Antibody substitutions against tubulin-specific chaperone A

A glycine interrupts the side chains along one helix of tubulin-specific chaperone A from Agaricomycetes, leaving a shallow spot beside a valine and an arginine. An antibody Fv was modelled against this site and the helical surface around it. All structures and binding outcomes here are computed predictions, not laboratory measurements.

Target sequence: MSDIATIRRQLKIKTGVVKRLTKEVKVYEAEVEVLQKRLDKFIEESAEEWDIKNGRKVLEEGMKMIPDTQNRLSNYAKELVDIVGHAKQEPAFNGDADLAAAEDALKNAGFTS

Starting antibody: VH: EVQLQQSGVELVRAGSSVKMSCKASGYFLLAYAINWVKQRPGQGLEWIGYNSALEDKIAYNEKFKGKTTLTVDKSSSTAYMQLRSLTSEDSAVYFCAREGALFIDHLFAYWGQGTTLTVSS VL: DIQMTQIPSSLSASLGDRVSISCRASQDVDQDVNWYQQKPDGTIKLLIYFPVILQSGVPSRFSGSGSGTDYSLTISNLEQEDIATYFCQQDKEDHLTFGGGTKLEIK

Computed backbone of the complex, before any changes:
Amino acid sequence: MSDIATIRRQLKIKTGVVKRLTKEVKVYEAEVEVLQKRLDKFIEESAEEWDIKNGRKVLEEGMKMIPDTQNRLSNYAKELVDIVGHAKQEPAFNGDADLAAAEDALKNAGFTS
Amino acid sequence: EVQLQQSGVELVRAGSSVKMSCKASGYFLLAYAINWVKQRPGQGLEWIGYNSALEDKIAYNEKFKGKTTLTVDKSSSTAYMQLRSLTSEDSAVYFCAREGALFIDHLFAYWGQGTTLTVSS
Amino acid sequence: DIQMTQIPSSLSASLGDRVSISCRASQDVDQDVNWYQQKPDGTIKLLIYFPVILQSGVPSRFSGSGSGTDYSLTISNLEQEDIATYFCQQDKEDHLTFGGGTKLEIK
Repeated sequence: MSDIATIRRQLKIKTGVVKRLTKEVKVYEAEVEVLQKRLDKFIEESAEEWDIKNGRKVLEEGMKMIPDTQNRLSNYAKELVDIVGHAKQEPAFNGDADLAAAEDALKNAGFTS
Repeated sequence: EVQLQQSGVELVRAGSSVKMSCKASGYFLLAYAINWVKQRPGQGLEWIGYNSALEDKIAYNEKFKGKTTLTVDKSSSTAYMQLRSLTSEDSAVYFCAREGALFIDHLFAYWGQGTTLTVSS
Repeated sequence: DIQMTQIPSSLSASLGDRVSISCRASQDVDQDVNWYQQKPDGTIKLLIYFPVILQSGVPSRFSGSGSGTDYSLTISNLEQEDIATYFCQQDKEDHLTFGGGTKLEIK
């Protein structure tokens, strides 16, 4: 098939990936806030040592997911930036909805072109 | 490392009930939903339902509603699945699986080793 | 319910080969597809989700692709440890469904 069809397929797939990973970062950030508040409450109320230890482990694991997910987002966003660059060089993508969606996903992820 | 440890092999008579367990290492059970999955011999996987202790929420695949009861013991970080009115069609390996984050449903990041149930007539 | 059809049901290949497994949904699942590996001892692991994102710790020789109703899992440079049964799963709807599985053997 044409290079245009290949670019369009890559735009759609990688746009979806960037949007999903952007949402995952927000989810893990929100999860860490919930876990932190729960741990703080355990400590403030002098909960059993078991509950405090478990709360610290769960919070620590949640905190590790944020940079891990941000790194994956960065890698897939860089791929999408390259695909967007190729698409912008083709007249067939003037006003194209898939190109616009990719650019919007990159903007929402913090990657301006 | 997160691990889910399930109870051992069960051999039971038709018409009886069985209760199997899924214990989370590291005390993560309360923060995440536990799903249950059935695998009949030589066949694929079938989702049964989940229990989220933190959200105090249980959901079932309609096919298993009335067959299955899902519970959690928070003090031991153990999830349970009870199957009742057992028939030969209930003979299977049953897995527990932990969902990912609180807000990312249906992504089964961690799995137990499975419990084999054999129902005899 | 959304039916997931996997092809092939079994596959035999040599070490170092590149293999692909197909998964077709009965309706559009909008990239809400995940892949799991079940080792011969019965243990199950998540490999890929949102059909292209690698789970942490999964080797880069695994890759996923697809959109709409058609999805695939590809294993490049096949290794002995890749002997397993592979399942796709849709999570588009609350009633989750899995493919029938693809059993991979190494010659």

H: and L: mark the antibody's heavy and light chains, each numbered sequentially, and unprefixed residues belong to the target. At the start, L:Phe50 covered Gly16, Val17 and Arg20, while framework residue L:Tyr49 hydrogen-bonded to Glu24 and Arg72. CDR-H3 lay across Glu24, Val27, Tyr28 and Glu31. Each mutant was made from the running best, initially this design, and compared with it.

1. H:p.Gly100Pro, in CDR-H3, gave stronger predicted binding. The glycine had made no steady contact and the proline only grazed Tyr28, but the backbone of nearby H:Leu102 gained a hydrogen bond to Glu31. Proline restricts the backbone, so it may have helped by shaping the loop. This mutant became the running best.

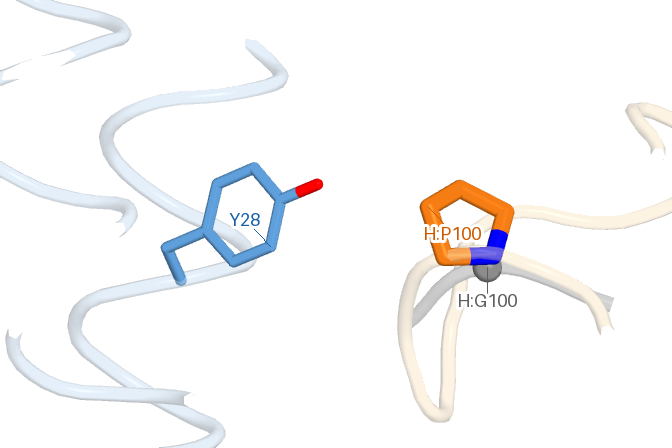
H:p.Gly100Pro beside Tyr28, with the old side chain gray, the new one orange and the target's residues blue. Each close-up shows one of several predicted models, with close polar atoms joined by dashes; the description keeps to bonds found in a majority of the models.

2. With L:p.Gln31Val, in CDR-L1, predicted binding was far weaker. The glutamine had lightly touched Ile13 and Gly16, and the mutant could not be placed on the target with confidence. Such faint contacts do not explain so large a loss. Glutamine stayed.

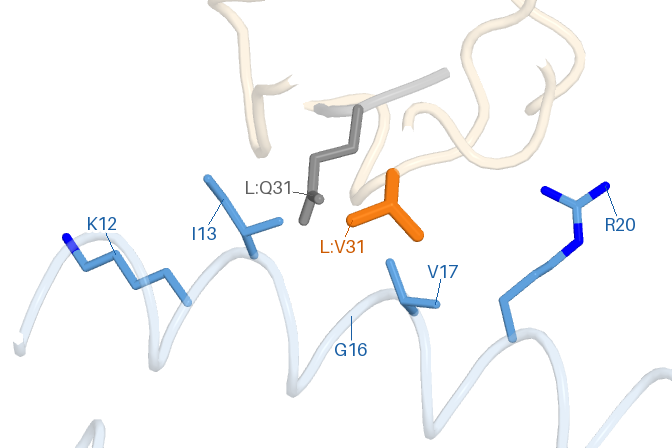
L:p.Gln31Val with Lys12, Ile13, Gly16, Val17 and Arg20.

3. L:p.Val52Ile, in CDR-L2, left predicted binding about the same. Valine had rested against Ile13 and Val17, with a backbone hydrogen bond to Tyr76. The longer isoleucine kept these contacts and also packed against Lys14 and Tyr76, while L:Ser56 gained a hydrogen bond to Arg72. The added contacts brought no clear benefit, and the mutant was set aside.

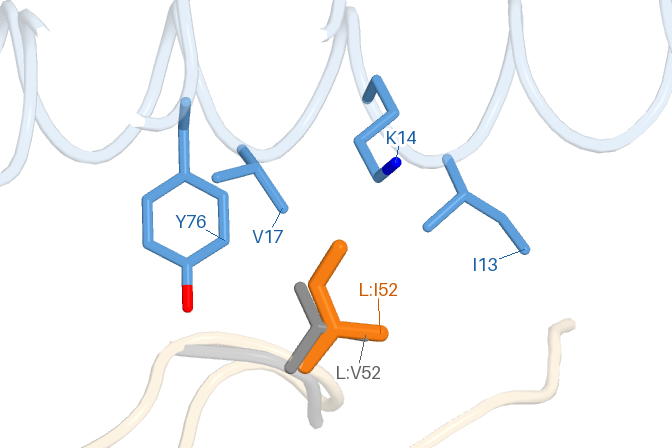
L:p.Val52Ile among Ile13, Lys14, Val17 and Tyr76.

4. Combining H:p.Ala31Leu, H:p.Leu102Met, L:p.Val52Ile and L:p.Glu93Ser produced a better predicted binder. In CDR-H1, H:Leu31 reached Arg38, where alanine had made no steady contact. H:Met102 kept the leucine's packing and backbone bond at Glu31 and extended to Val34 and Leu35, a nonpolar patch suited to a long, flexible side chain. L:Ile52 again added Lys14 and Tyr76, position L:93 in CDR-L3 had no steady contact before or after, and H:Arg98 lost a salt bridge with Glu61. Since L:Ile52 had been neutral alone, the new heavy-chain packing is a plausible source of the gain, but no single substitution can be credited. All four entered the running best.

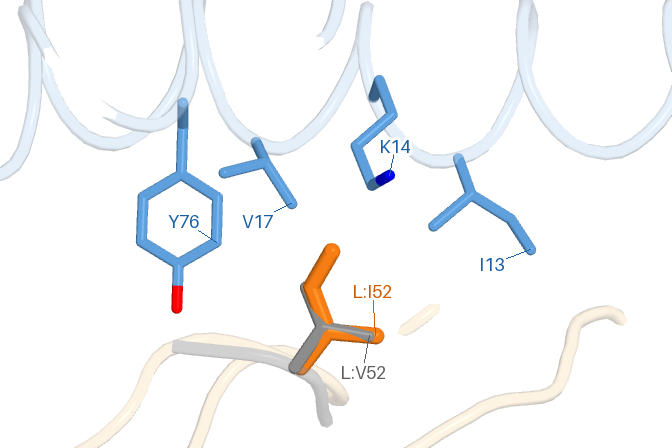
L:p.Val52Ile in the combined mutant, with Ile13, Lys14, Val17 and Tyr76.

5. L:p.Gln31Val, on this new background, came out behind in the prediction. Here the glutamine had hydrogen-bonded to the backbone of Ile13. Valine lay against Gly16 instead, and H:Tyr27 gained contact with Asn54. Valine's side chain cannot form hydrogen bonds, which may account for the loss, although it had also fared poorly when that bond was not seen. Glutamine was retained.

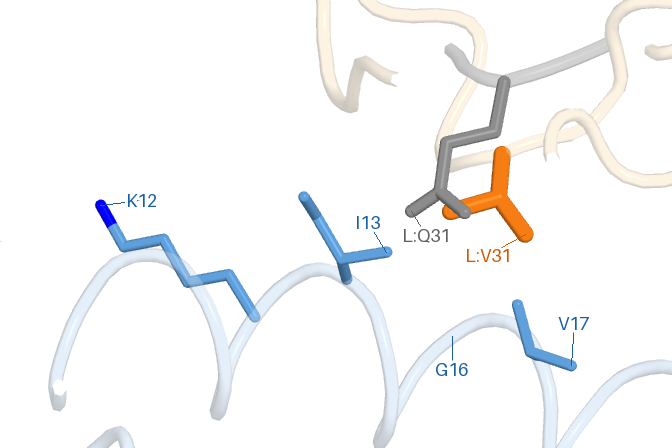
L:p.Gln31Val near Lys12, Ile13, Gly16 and Val17.

6. H:p.Gly26Pro, in CDR-H1, made little difference to predicted binding. Glycine had skimmed Asn54 and Lys57, and proline settled against Lys57. Closer packing on a flexible lysine at the edge of the site apparently offered little, and the running best stood.

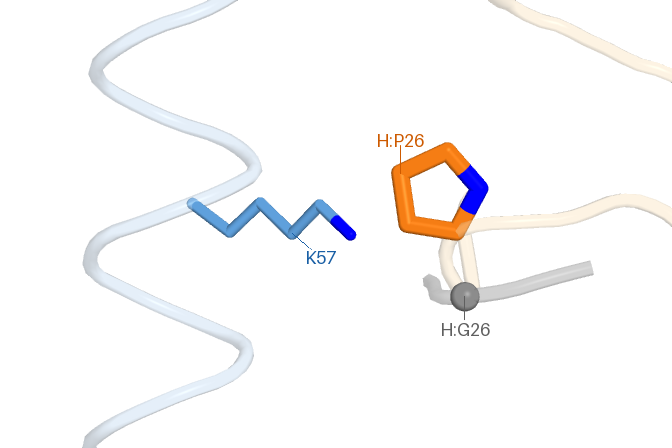
H:p.Gly26Pro next to Lys57.

7. Together, H:p.Pro100Leu, H:p.Phe103Ile, L:p.Leu54Trp and L:p.Ser56Thr came out about level in the prediction. H:Leu100 grazed Tyr28 as proline had, and H:Ile103 kept Val27 but gave up Glu31. In CDR-L2, the backbone bond of L:54 moved from Tyr76 to Arg72, and L:Thr56 hydrogen-bonded to Asp68, which serine had only brushed. H:Leu31 shifted from Arg38 to Val34, H:Phe28 reached Leu35, and H:Asp105 formed a salt bridge with Arg20. Meanwhile H:Ala101 lost Tyr28 and H:Ile104 lost Glu24. Gains and losses may have cancelled, and proline was evidently replaceable in this combination. None was adopted.

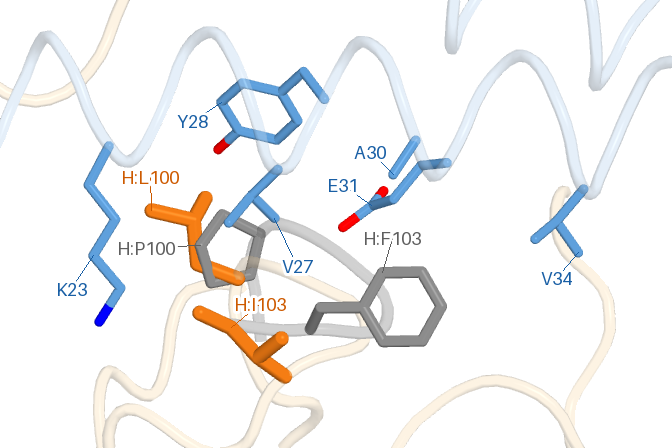
H:p.Phe103Ile and H:p.Pro100Leu with Lys23, Val27, Tyr28, Ala30, Glu31 and Val34.

8. The set H:p.Gly26Asp, H:p.Phe28Leu, H:p.Tyr32Gly and H:p.Phe103Pro made a much poorer predicted binder. H:Asp26 stayed as loosely engaged as glycine, and H:Leu28 lay against Val58, which phenylalanine had only grazed. However, H:Gly32 lost the tyrosine's hydrogen bond to Glu31, and H:Pro103 lost the packing against Val27 and Glu31. H:Ala101 also left Tyr28, H:Met102 left Val34, and H:Leu31 moved from Arg38 to Val58. A new salt bridge from H:Asp105 to Arg20 did not compensate. A loosened hold around Glu31 is a likely cause, though the substitutions were not separated. The mutant was discarded.

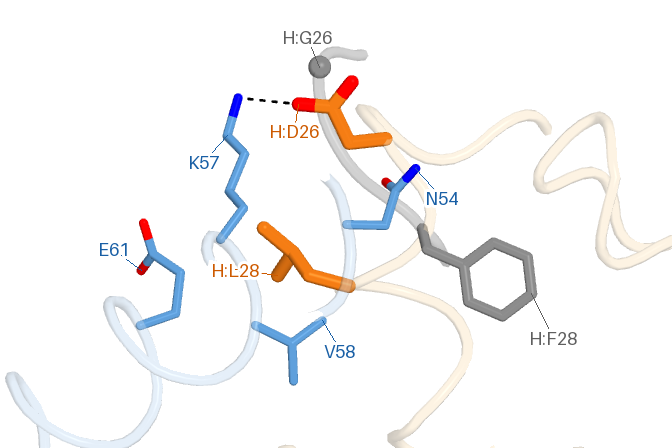
H:p.Phe28Leu and H:p.Gly26Asp with Asn54, Lys57, Val58 and Glu61, the old binder laid onto the new pose.

9. After L:p.Phe50Leu, in CDR-L2, predicted binding was far weaker. Phenylalanine had covered Gly16, Val17 and Arg20, whereas the mutant had no reliable modelled position. A flat ring can lie close to a helix where glycine leaves room, and the smaller, branched leucine probably could not fill that space. Phenylalanine remained.

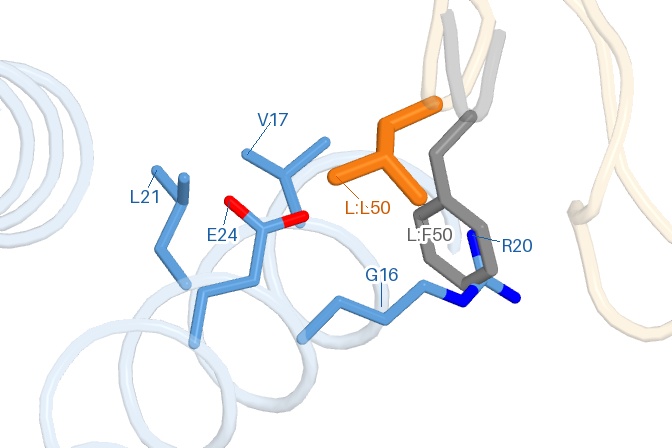
L:p.Phe50Leu with Gly16, Val17, Arg20, Leu21 and Glu24.

10. A mutant carrying H:p.Tyr27His, H:p.Leu31Gly, L:p.Tyr49Gly and L:p.Phe50Tyr fell far behind in the prediction. The original residues had contacted Val58 (H:Tyr27), Arg38 (H:Leu31), Arg20, Glu24 and Arg72 (L:Tyr49), and the patch around Gly16 (L:Phe50). No trustworthy arrangement of the new complex emerged. Glycine at L:49 removed both a ring and a hydrogen-bonding hydroxyl, making it a suspect, but tyrosine at L:50 and the heavy-chain changes could also have contributed. The running best was kept.

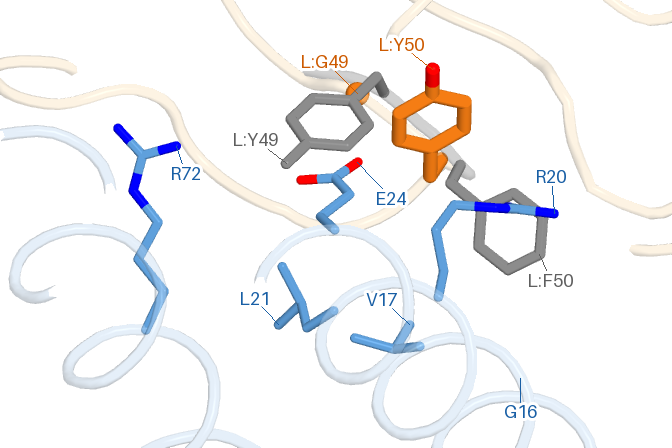
L:p.Phe50Tyr and L:p.Tyr49Gly with Gly16, Val17, Arg20, Leu21, Glu24 and Arg72.

11. Predicted binding hardly moved with H:p.Phe103Tyr, in CDR-H3. Phenylalanine had leaned on Val27 and Glu31, while tyrosine made no steady contact, and H:Tyr27 picked up Asn54. This suggests that packing at H:103 was dispensable, and that its loss alone would not explain mutant 8. The substitution was not carried forward.

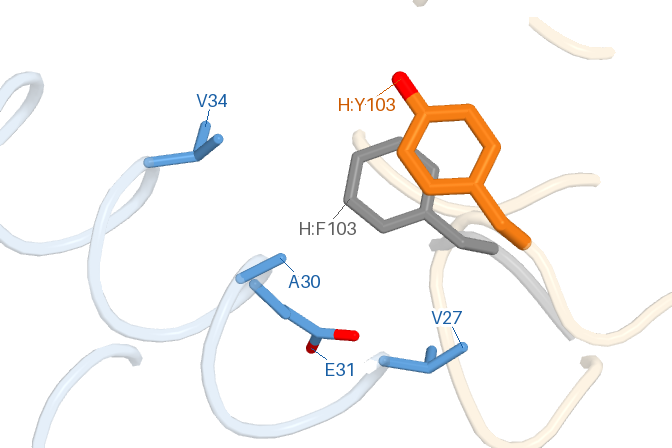
H:p.Phe103Tyr near Val27, Ala30, Glu31 and Val34.

12. H:p.Gly26Glu was neither a better nor a poorer predicted binder. In place of glycine's faint contacts, glutamate lay along Lys57, formed a salt bridge with it and made a backbone hydrogen bond to Asn54. Exposed charges are already well solvated by water, which may be why pairing them added so little. Glycine stayed.

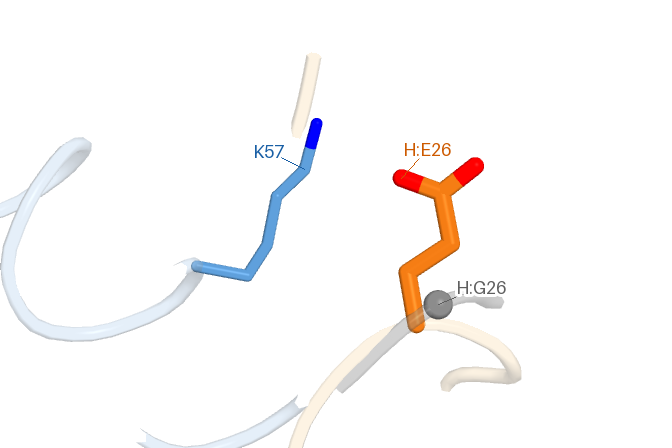
H:p.Gly26Glu beside Lys57.

13. L:p.Leu54Gln, in CDR-L2, also left the prediction essentially unchanged. Both residues hydrogen-bonded to Tyr76 through their backbone, so the side chain's polarity probably mattered little. The running best kept leucine.

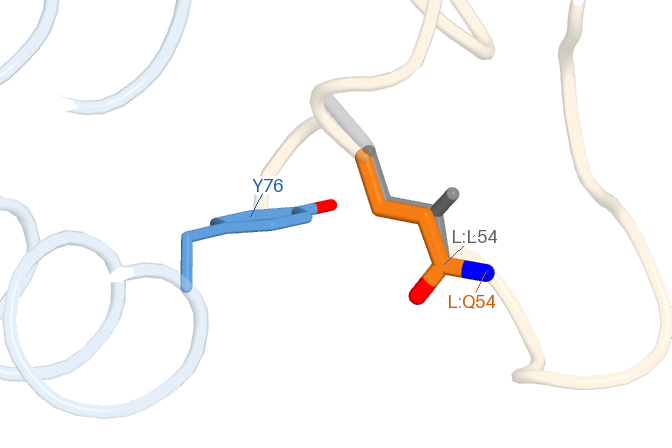
L:p.Leu54Gln with Tyr76.

14. With H:p.Met102His, H:p.Ile104Phe, L:p.Gln31Ile and L:p.Tyr49Trp, predicted binding was much weaker. H:His102 only brushed Glu31, losing the backbone bond and the reach to Val34 and Leu35. H:Phe104 preserved isoleucine's contacts with Glu24, Val27 and Tyr28. L:Ile31, like valine before it, traded the bond to Ile13 for contact with Gly16. L:Trp49 lay against Arg20, Leu21 and Glu24 but lacked tyrosine's hydrogen bonds to Glu24 and Arg72. Elsewhere, L:Leu54 lost its bond to Tyr76, while L:Ile53 gained packing there and H:Leu31 reached Leu35. New packing seemingly could not replace the lost hydrogen bonds, though blame cannot be assigned to one substitution. None was kept.

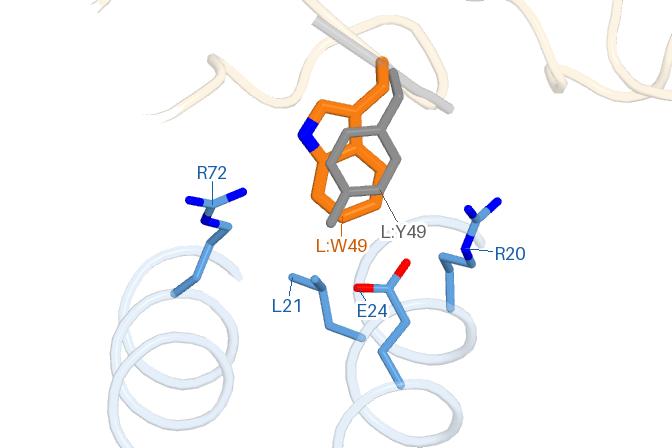
L:p.Tyr49Trp with Arg20, Leu21, Glu24 and Arg72.

15. H:p.Leu31Tyr, in CDR-H1, finished about even in the prediction. Tyrosine kept leucine's contact with Arg38 and spread to Leu35 and Val58. There was room for a ring but no clear reward for it, so leucine was retained.

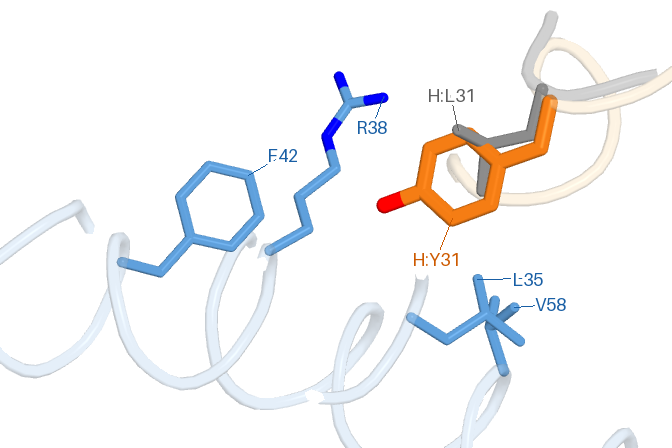
H:p.Leu31Tyr among Leu35, Arg38, Phe42 and Val58.

The best design overall was mutant 4, carrying H:p.Ala31Leu, H:p.Gly100Pro, H:p.Leu102Met, L:p.Val52Ile and L:p.Glu93Ser. Its predicted binding was far stronger than that of the starting antibody, and its interface was modelled with confidence.

Final antibody: VH: EVQLQQSGVELVRAGSSVKMSCKASGYFLLLYAINWVKQRPGQGLEWIGYNSALEDKIAYNEKFKGKTTLTVDKSSSTAYMQLRSLTSEDSAVYFCAREPAMFIDHLFAYWGQGTTLTVSS VL: DIQMTQIPSSLSASLGDRVSISCRASQDVDQDVNWYQQKPDGTIKLLIYFPIILQSGVPSRFSGSGSGTDYSLTISNLEQEDIATYFCQQDKSDHLTFGGGTKLEIK

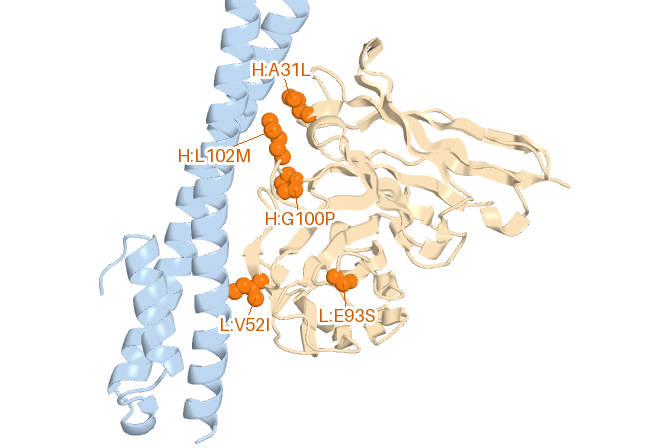
The whole final complex, with the target pale blue, the binder pale orange and side chains that differ from the start as orange spheres.

Against this target, the predictions favor phenylalanine at L:50 over Gly16, Val17 and Arg20, and glutamine at L:31 within reach of the Ile13 backbone. Branched nonpolar residues at L:52 and L:53 cover Val17 and its neighbors. The predictions also favor keeping the tyrosines at L:49, for Glu24 and Arg72, and H:32, for Glu31, although these were changed only in combinations.

On the heavy chain, the favored design had proline in place of glycine at H:100, a backbone bond from H:102 to Glu31, and nonpolar packing from H:104 across Val27 and Tyr28. Methionine at H:102, reaching Val34 and Leu35, and leucine at H:31, reaching Arg38, arrived together and were favored as part of a group. H:26, H:103 and L:54 tolerated some variation without predicted gain. The changes to avoid are leucine at L:50, branched nonpolar residues at L:31, and combinations that strip the hydrogen bonds to Glu24, Glu31 and Arg72.